# Designing a minibinder against RimM

The target is RimM from Bacillota, a factor that helps the small ribosomal subunit mature. The site combines several loops with neighbouring strands and short helical stretches, and it mixes hydrophobic and charged side chains.

Target sequence: MLKRFLETGQIVGTHGLKGEVRVNPWCDSPDFLKGFTGFYLDNGKTFIKANSIRIHRSIALIKFEGIDDIDEAAKLIKKVIYIDREWVKLPEGSYFEQDLLGLKVVDAETQKVYGTLGEVSKTGANDIYRIDSDGRKTWIPAIKDVVKSVDIENGIMFITPLKGLFDDEN

Starting binder: SLRRRRARDTNPDAVPTPADTLELIALYRELIARHPDHEEAQRLFREIMARVRAGTATYEEILLSFVAAHQAIDQ

Computed backbone of the complex, before any changes:
Amino acid sequence: MLKRFLETGQIVGTHGLKGEVRVNPWCDSPDFLKGFTGFYLDNGKTFIKANSIRIHRSIALIKFEGIDDIDEAAKLIKKVIYIDREWVKLPEGSYFEQDLLGLKVVDAETQKVYGTLGEVSKTGANDIYRIDSDGRKTWIPAIKDVVKSVDIENGIMFITPLKGLFDDEN
Amino acid sequence: SLRRRRARDTNPDAVPTPADTLELIALYRELIARHPDHEEAQRLFREIMARVRAGTATYEEILLSFVAAHQAIDQ
């Protein structure tokens, strides 16, 4: 099931005396957060406008509207910030990693179950995916010859098993 | 951390650039450095790098070697 509100960071501290918070981003780049004018708190129940978002190293410094001193800012510590899924247009063929984690991975032709998608390891372009089954780990490349389709609604990734291209111990 | 990756995207249909190739090689080198005594992974890296230096390796071939190295290490 797709969640409407996507976790994108956590408030981990305050910054200064005027209400800025320190946010640890849960995304590829802190710059991702600068694309939004506000965030949801409380699993999507509360929207708060962000009056400014600044990036310092790997931390976002956010001034939320209505949070004007350090005591108010401190009350937000540990809260997760969310974005609305509809605010983001992913490129065709792209998926949020969190939508893929936990998918059942099956053979595209026979529907044999290989396991559950347990990890996406980033490479900059085509990533690699780890399939977990009964404690065993199997890595596959995230390329179109291997990943045939993804049915997010039904929770299934269809693959064609990889045969080694280099040394498959023949 | 895994939490820093929740809003990450991934795309099986991605088309790699030359910069992506260099990044993949760097990641592969880091992996191999963490496993200096793993004979199979070291062999896979040496073989693919020979082809990279000869200009005959594609991004996909490097990626498949990287996958095989990860698999060998986890076995």

The binder has 75 residues and meets the target mainly through an N-terminal loop and its third helix. All structures and binding outcomes here are computed, and none is measured. Each step makes substitutions in the best binder so far, called the parent sequence, and is compared with it.

## The binder's N-terminal loop and helices

Does binding get better or worse with arginine 4 to valine and leucine 64 to phenylalanine? Most likely neither, the prediction says, so the parent sequence stands. Arg4 rests against target Trp26, which valine only grazes. In the third helix, Phe64 keeps leucine's contacts with target Pro141 and Leu162 and adds Ile143. This hydrophobic patch seems to have room for a ring, though the pair brings no net gain.

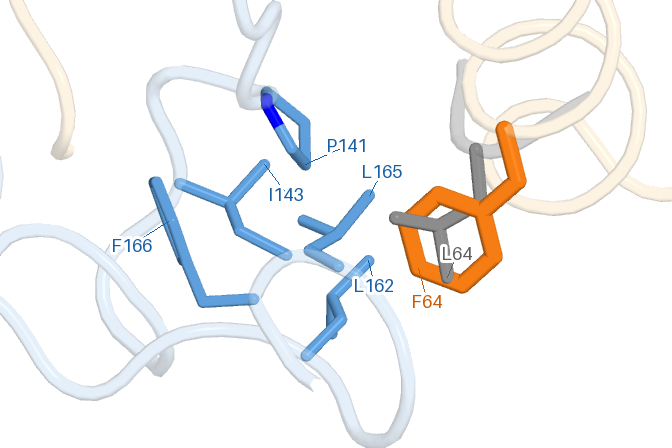
Leucine 64 to phenylalanine near target Pro141, Ile143 and Leu162, with the old side chain gray, the new one orange and target residues blue. Only one of the repeated predictions is pictured each time, with dashes for its possible hydrogen bonds; only those that persist from model to model count as bonds in the text.

Suppose we introduce arginine 8 to phenylalanine and aspartate 9 to glutamate: what happens? Predicted binding increases, and both are carried forward. Arg8 forms salt bridges with target Asp28 and Glu97, but also sits near the positive Lys122. Phenylalanine gives up both the attraction and the repulsion, reaches target Trp26 and Cys27, and keeps the backbone hydrogen bond to Glu97. Glu9 adds contact with target Phe96 and a backbone bond to Asp28, although their negative charges remain close. Either substitution could account for the gain.

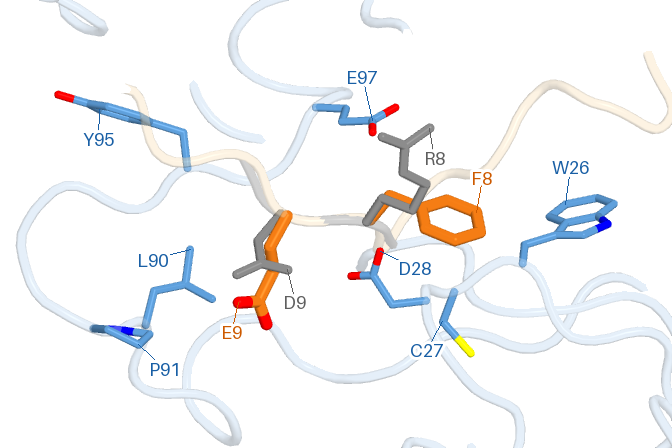
Arginine 8 to phenylalanine and aspartate 9 to glutamate, with target Trp26, Cys27, Asp28, Leu90 and Glu97.

Is arginine 6 to phenylalanine expected to keep, gain or lose binding? It is expected to keep it, and the parent sequence is unchanged. The salt bridge to target Glu7 and the contact with Trp26 disappear, while the ring lies against Glu7 and the backbone still bonds to target Gln98. That salt bridge appears dispensable, perhaps because water competes for such charges.

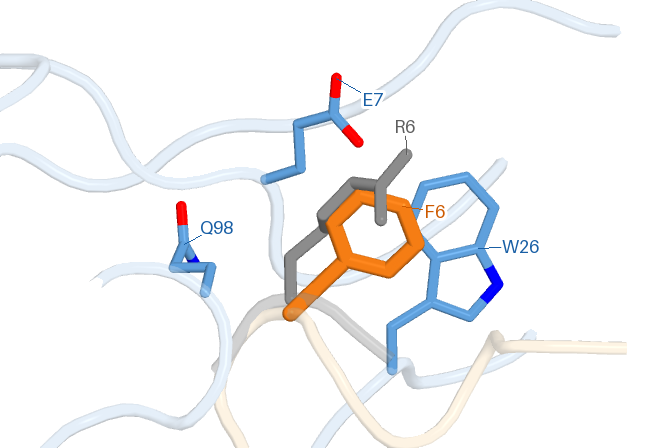
Arginine 6 to phenylalanine beside target Glu7, Trp26 and Gln98.

Does threonine 10 to methionine, together with leucine 24 to asparagine, improve binding? No, it makes predicted binding worse, and the pair is dropped. Thr10 hydrogen-bonds to target Asp127 and Tyr129. Methionine reaches target Val120 but has no hydroxyl to maintain those bonds. In the first helix, the polar Asn24 only brushes target Thr123, where leucine sits snugly. Both losses plausibly contribute.

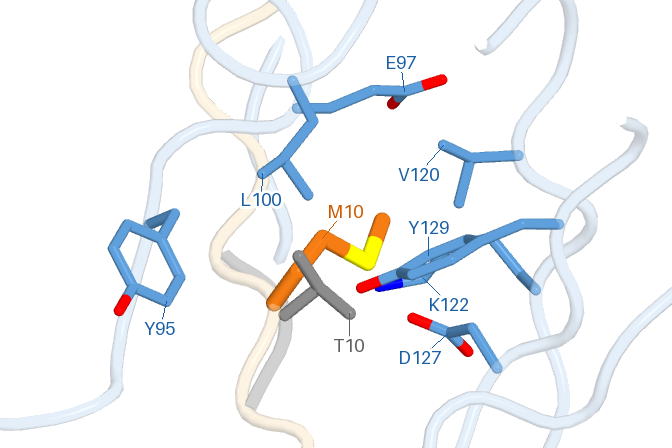
Threonine 10 to methionine among target Leu100, Val120, Asp127 and Tyr129.

Were the binder to carry alanine 7 to glycine, how would it fare? It is predicted to bind better, and it becomes the parent sequence. Ala7 touches target Phe32 and Phe96 and shares a backbone hydrogen bond with Trp26, whereas glycine makes only glancing contacts. Next door, however, binder Phe8 shifts away from Trp26 to meet target Leu6 and Phe32. Removing the methyl group and freeing the backbone probably lets the larger neighbour settle into this hydrophobic pocket.

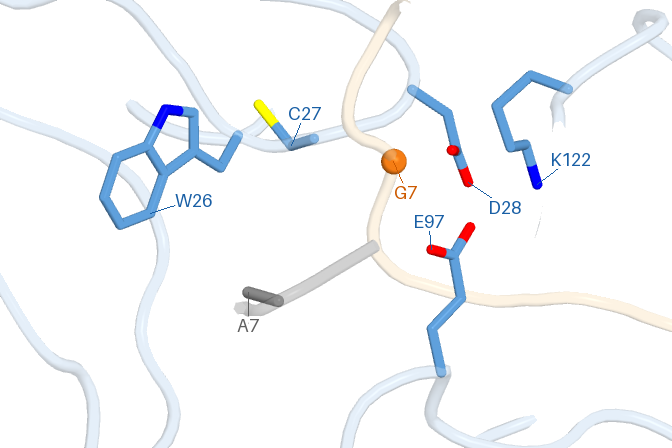
Alanine 7 to glycine, with the old binder laid onto the new pose, near target Trp26, Cys27, Asp28 and Glu97.

Is binding better or worse with glutamate 9 to leucine and alanine 50 to glutamate? Most likely better, according to the model, and both join the parent sequence. Leu9 keeps the backbone bonds to target Asp28 and Lys122, removes the negative charge beside Asp28, and trades contact with target Leu90 for Pro91 and Phe96. Position 50, in the second helix, makes no lasting target contact with either side chain. Leucine is thus the likelier cause, though it is not tested alone.

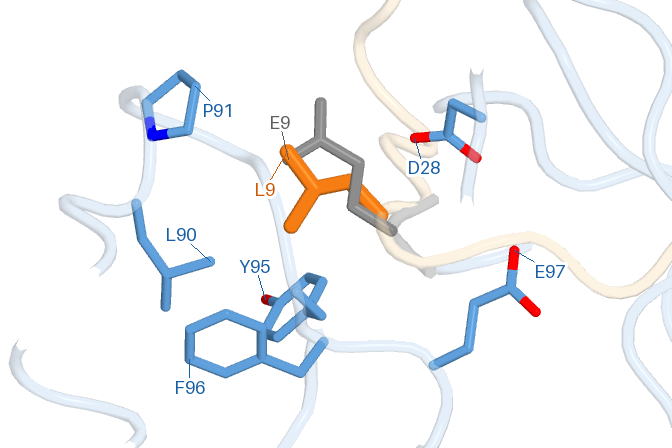
Glutamate 9 to leucine, with target Asp28, Leu90, Pro91 and Phe96.

## Around the target's Asn126 and Gly93 loops

What happens if we change tyrosine 59 to histidine? Predicted binding stays put, as does the parent sequence. Tyr59, in the third helix, lies against target Asn126 and hydrogen-bonds to its backbone. The shorter histidine hardly reaches that loop, which suggests that this contact contributes little.

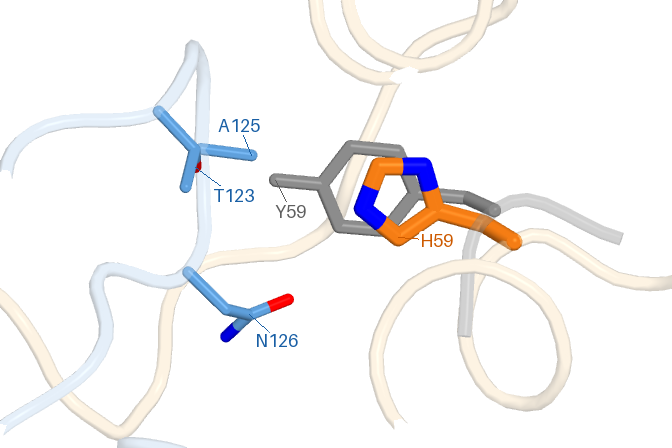
Tyrosine 59 to histidine near target Thr123, Ala125 and Asn126.

Would asparagine 11 to serine with aspartate 74 to tyrosine keep, gain or lose binding? The variant is predicted to lose binding and is set aside. Asn11 lies along target Gly93 and Ser94, and serine stays by Ser94 while bonding to the Gly93 backbone. At the end of the third helix, Tyr74 touches target Trp139 but loses aspartate's hydrogen bond to it and its contact with Lys137. An acid may suit that spot beside a lysine better, but the two effects cannot be separated.

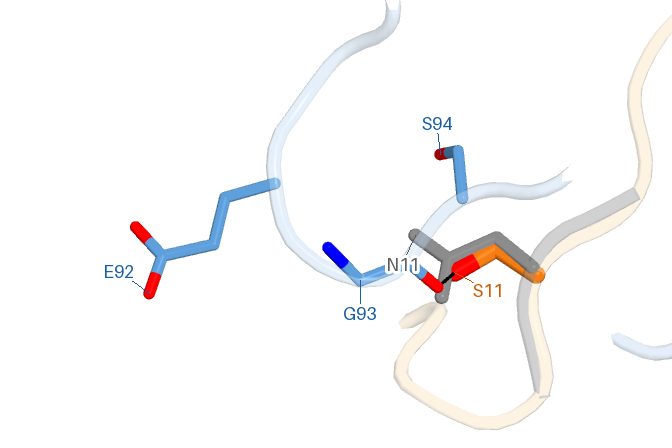
Asparagine 11 to serine beside target Glu92, Gly93 and Ser94.

Does asparagine 11 to lysine improve binding? No, predicted binding worsens, and asparagine stays. Lysine trades the close fit against target Gly93 and Ser94 for fleeting contacts, with no salt bridge to the nearby target Glu92. Binder Phe8 also loses touch with target Val88. A long, flexible side chain seems to sit poorly on this turn.

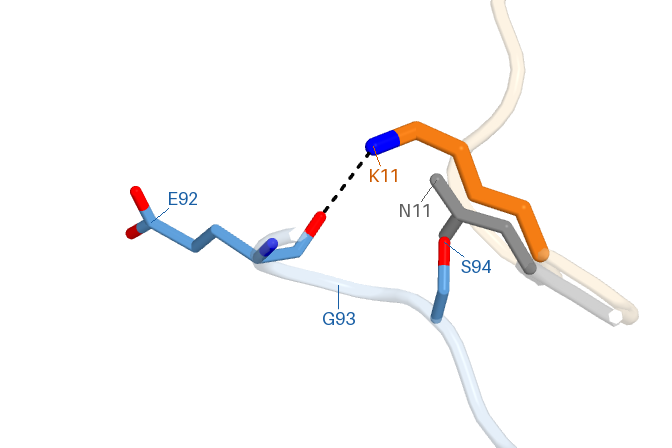
Asparagine 11 to lysine beside target Glu92, Gly93 and Ser94.

## Side chains along the binder's loop

How would a binder with phenylalanine 8 to tyrosine compare with the parent sequence? It is predicted to fare worse and is not kept. Phe8 nestles among target Leu6, Cys27, Phe32, Ile83, Val88 and Phe96. Tyrosine retains only Cys27 of these and lies by target Trp26 and Asp28 instead. The likely reason is that the pocket offers its hydroxyl neither room nor a partner, since burying an unpaired polar group is costly.

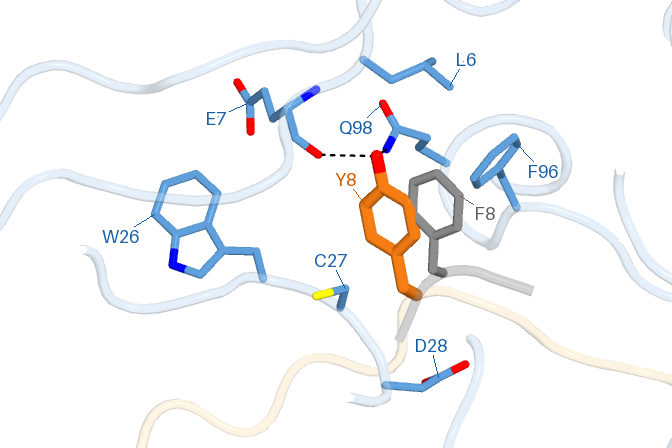
Phenylalanine 8 to tyrosine, with target Leu6, Trp26, Cys27, Asp28 and Phe96.

Does binding get better or worse with threonine 10 to tryptophan and glutamate 23 to arginine? Far worse, the prediction says, and both are discarded. Trp10 touches only target Pro91, losing threonine's hydrogen bonds to Asp127, Tyr129 and the Tyr95 backbone, along with its fit against Leu100. Position 23 merely skims target Thr123 and Gly124 before and after. The damage probably comes mainly from a ring too bulky for threonine's niche, and methionine's loss of the side-chain bonds points to the same preference for a small hydroxyl-bearing residue.

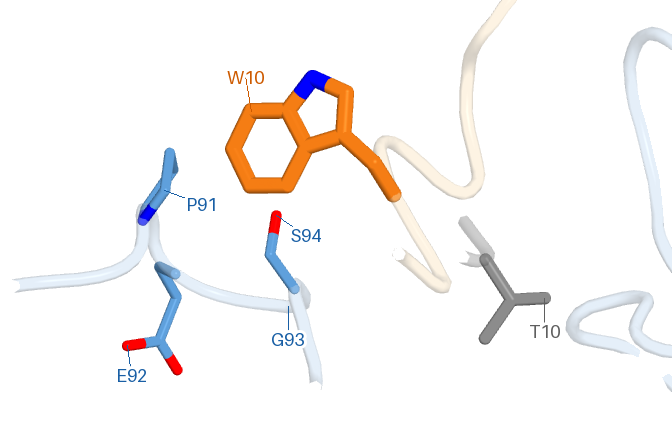
Threonine 10 to tryptophan, with the old binder laid onto the new pose, near target Pro91, Glu92, Gly93 and Ser94.

Suppose we introduce alanine 14 to serine: what happens? Predicted binding holds steady, so the parent sequence remains. Both residues touch target Ala125 and bond to Asn126 through their backbone. The added hydroxyl finds no new partner, and either small side chain appears to serve.

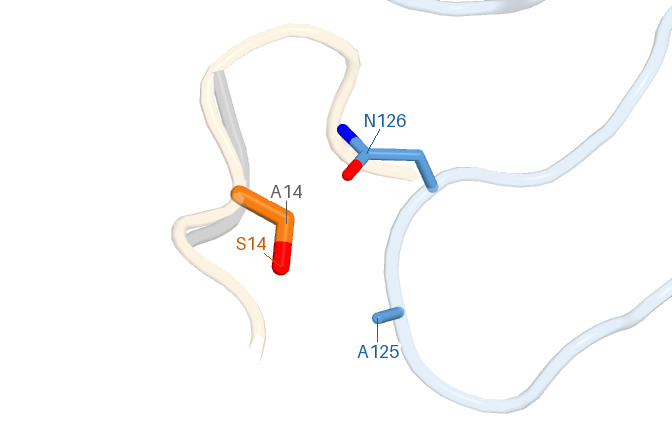
Alanine 14 to serine beside target Ala125 and Asn126.

Is leucine 9 to lysine with glutamate 23 to arginine expected to keep, gain or lose binding? It is expected to lose binding, and neither is adopted. Lys9 keeps the backbone bonds but leaves target Pro91 and Phe96 for Leu90, forming no salt bridge with Asp28. Arg23 again has little contact with the target. Reversing the charge first tried at position 9 therefore seems a poor alternative to a hydrophobic side chain, although Arg23 may share the blame.

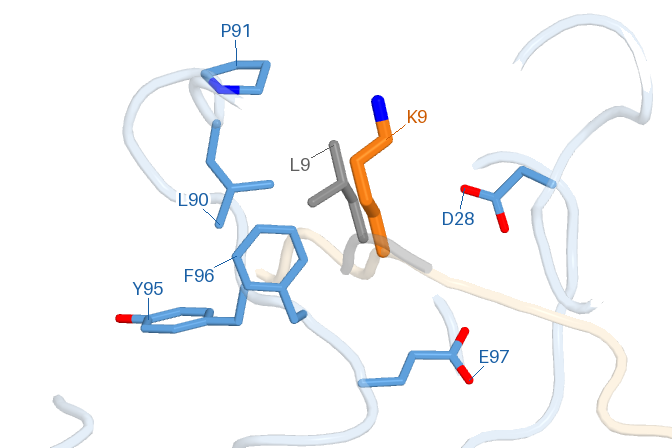
Leucine 9 to lysine, with target Asp28, Leu90, Pro91 and Phe96.

## The target surface around Ala142

Does proline 12 to isoleucine improve binding? No, the prediction is roughly neutral, and proline stays. Isoleucine preserves the contacts with target Tyr95, Ala142 and Val147 and the backbone bond to Lys144. It also touches target Ile143 and bonds to Gly93 through a backbone NH, which proline lacks. These gains may be offset as binder Ala14 and Tyr59 lose their hydrogen bonds to target Asn126.

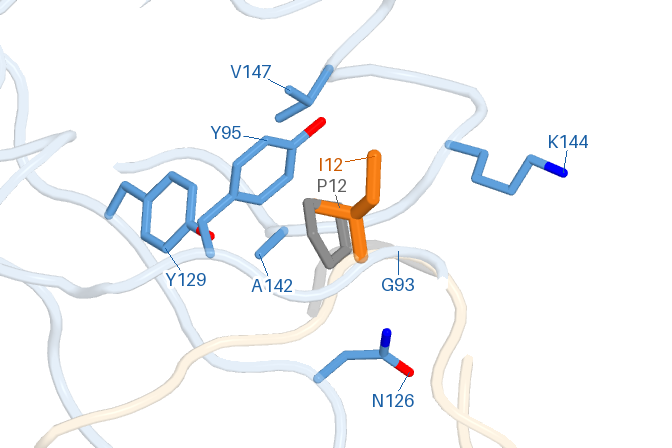
Proline 12 to isoleucine among target Gly93, Tyr95, Ala142, Lys144 and Val147.

Were the binder to carry proline 12 to alanine and leucine 64 to isoleucine, how would it fare? Far worse than the parent sequence, in the prediction, so the pair is dropped. Ala12 touches target Ile143 and bonds to Asn126, but loses Tyr95, Ala142, Val147 and the backbone bond to Lys144. Ile64 keeps target Leu162 but loses Pro141, which both leucine and phenylalanine reach. Alanine probably underfills a hollow that proline and isoleucine occupy, though the change at 64 may add to the loss.

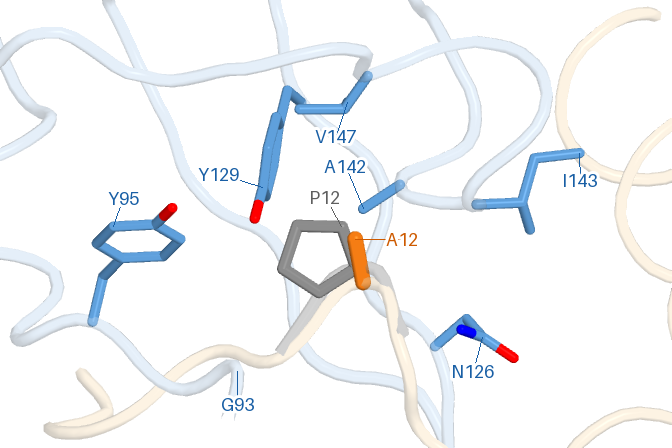
Proline 12 to alanine among target Tyr95, Asn126, Ala142, Ile143 and Val147.

## The whole interface

The best design overall has this sequence: SLRRRRGFLTNPDAVPTPADTLELIALYRELIARHPDHEEAQRLFREIMERVRAGTATYEEILLSFVAAHQAIDQ

It differs from the start by alanine 7 to glycine, arginine 8 to phenylalanine, aspartate 9 to leucine and alanine 50 to glutamate. It is predicted to bind far better than the starting binder, and its interface is modelled with confidence.

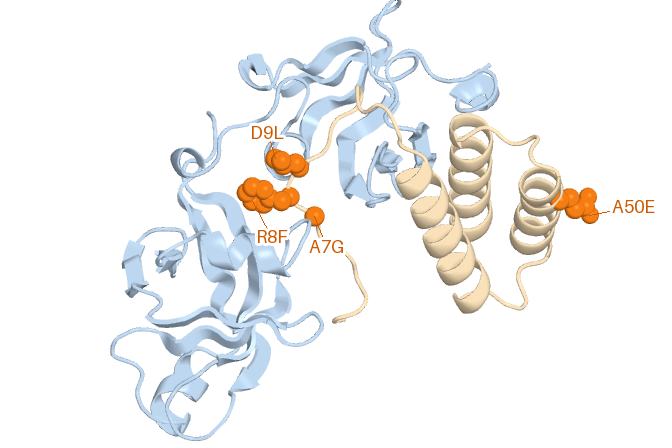
The final complex, with the target pale blue, the binder pale orange and the side chains that differ from the start as orange spheres.

The predictions favor a binder loop held by backbone hydrogen bonds, with side chains matched closely to the target's hollows. Glycine at binder position 7 appears to let phenylalanine at 8 enter the pocket around target Leu6 and Phe32. Leucine suits position 9, threonine at 10 pairs with target Asp127 and Tyr129, and a compact asparagine fits at 11. Position 12 takes proline or isoleucine.

The third helix supplies a second hydrophobic face, with binder Leu63, Leu64, Phe66, Val67 and His70 covering target Ile128, Trp139 and Pro141, while Gln71 and Asp74 add hydrogen bonds. Of these, only positions 64 and 74 are varied. Positions 6, 14 and 59 tolerate the substitutions tried.

The predictions argue against tyrosine at 8 and lysine at 11. With less certainty, because these come in pairs with other substitutions, they also disfavor charge at 9, large side chains at 10 and alanine at 12.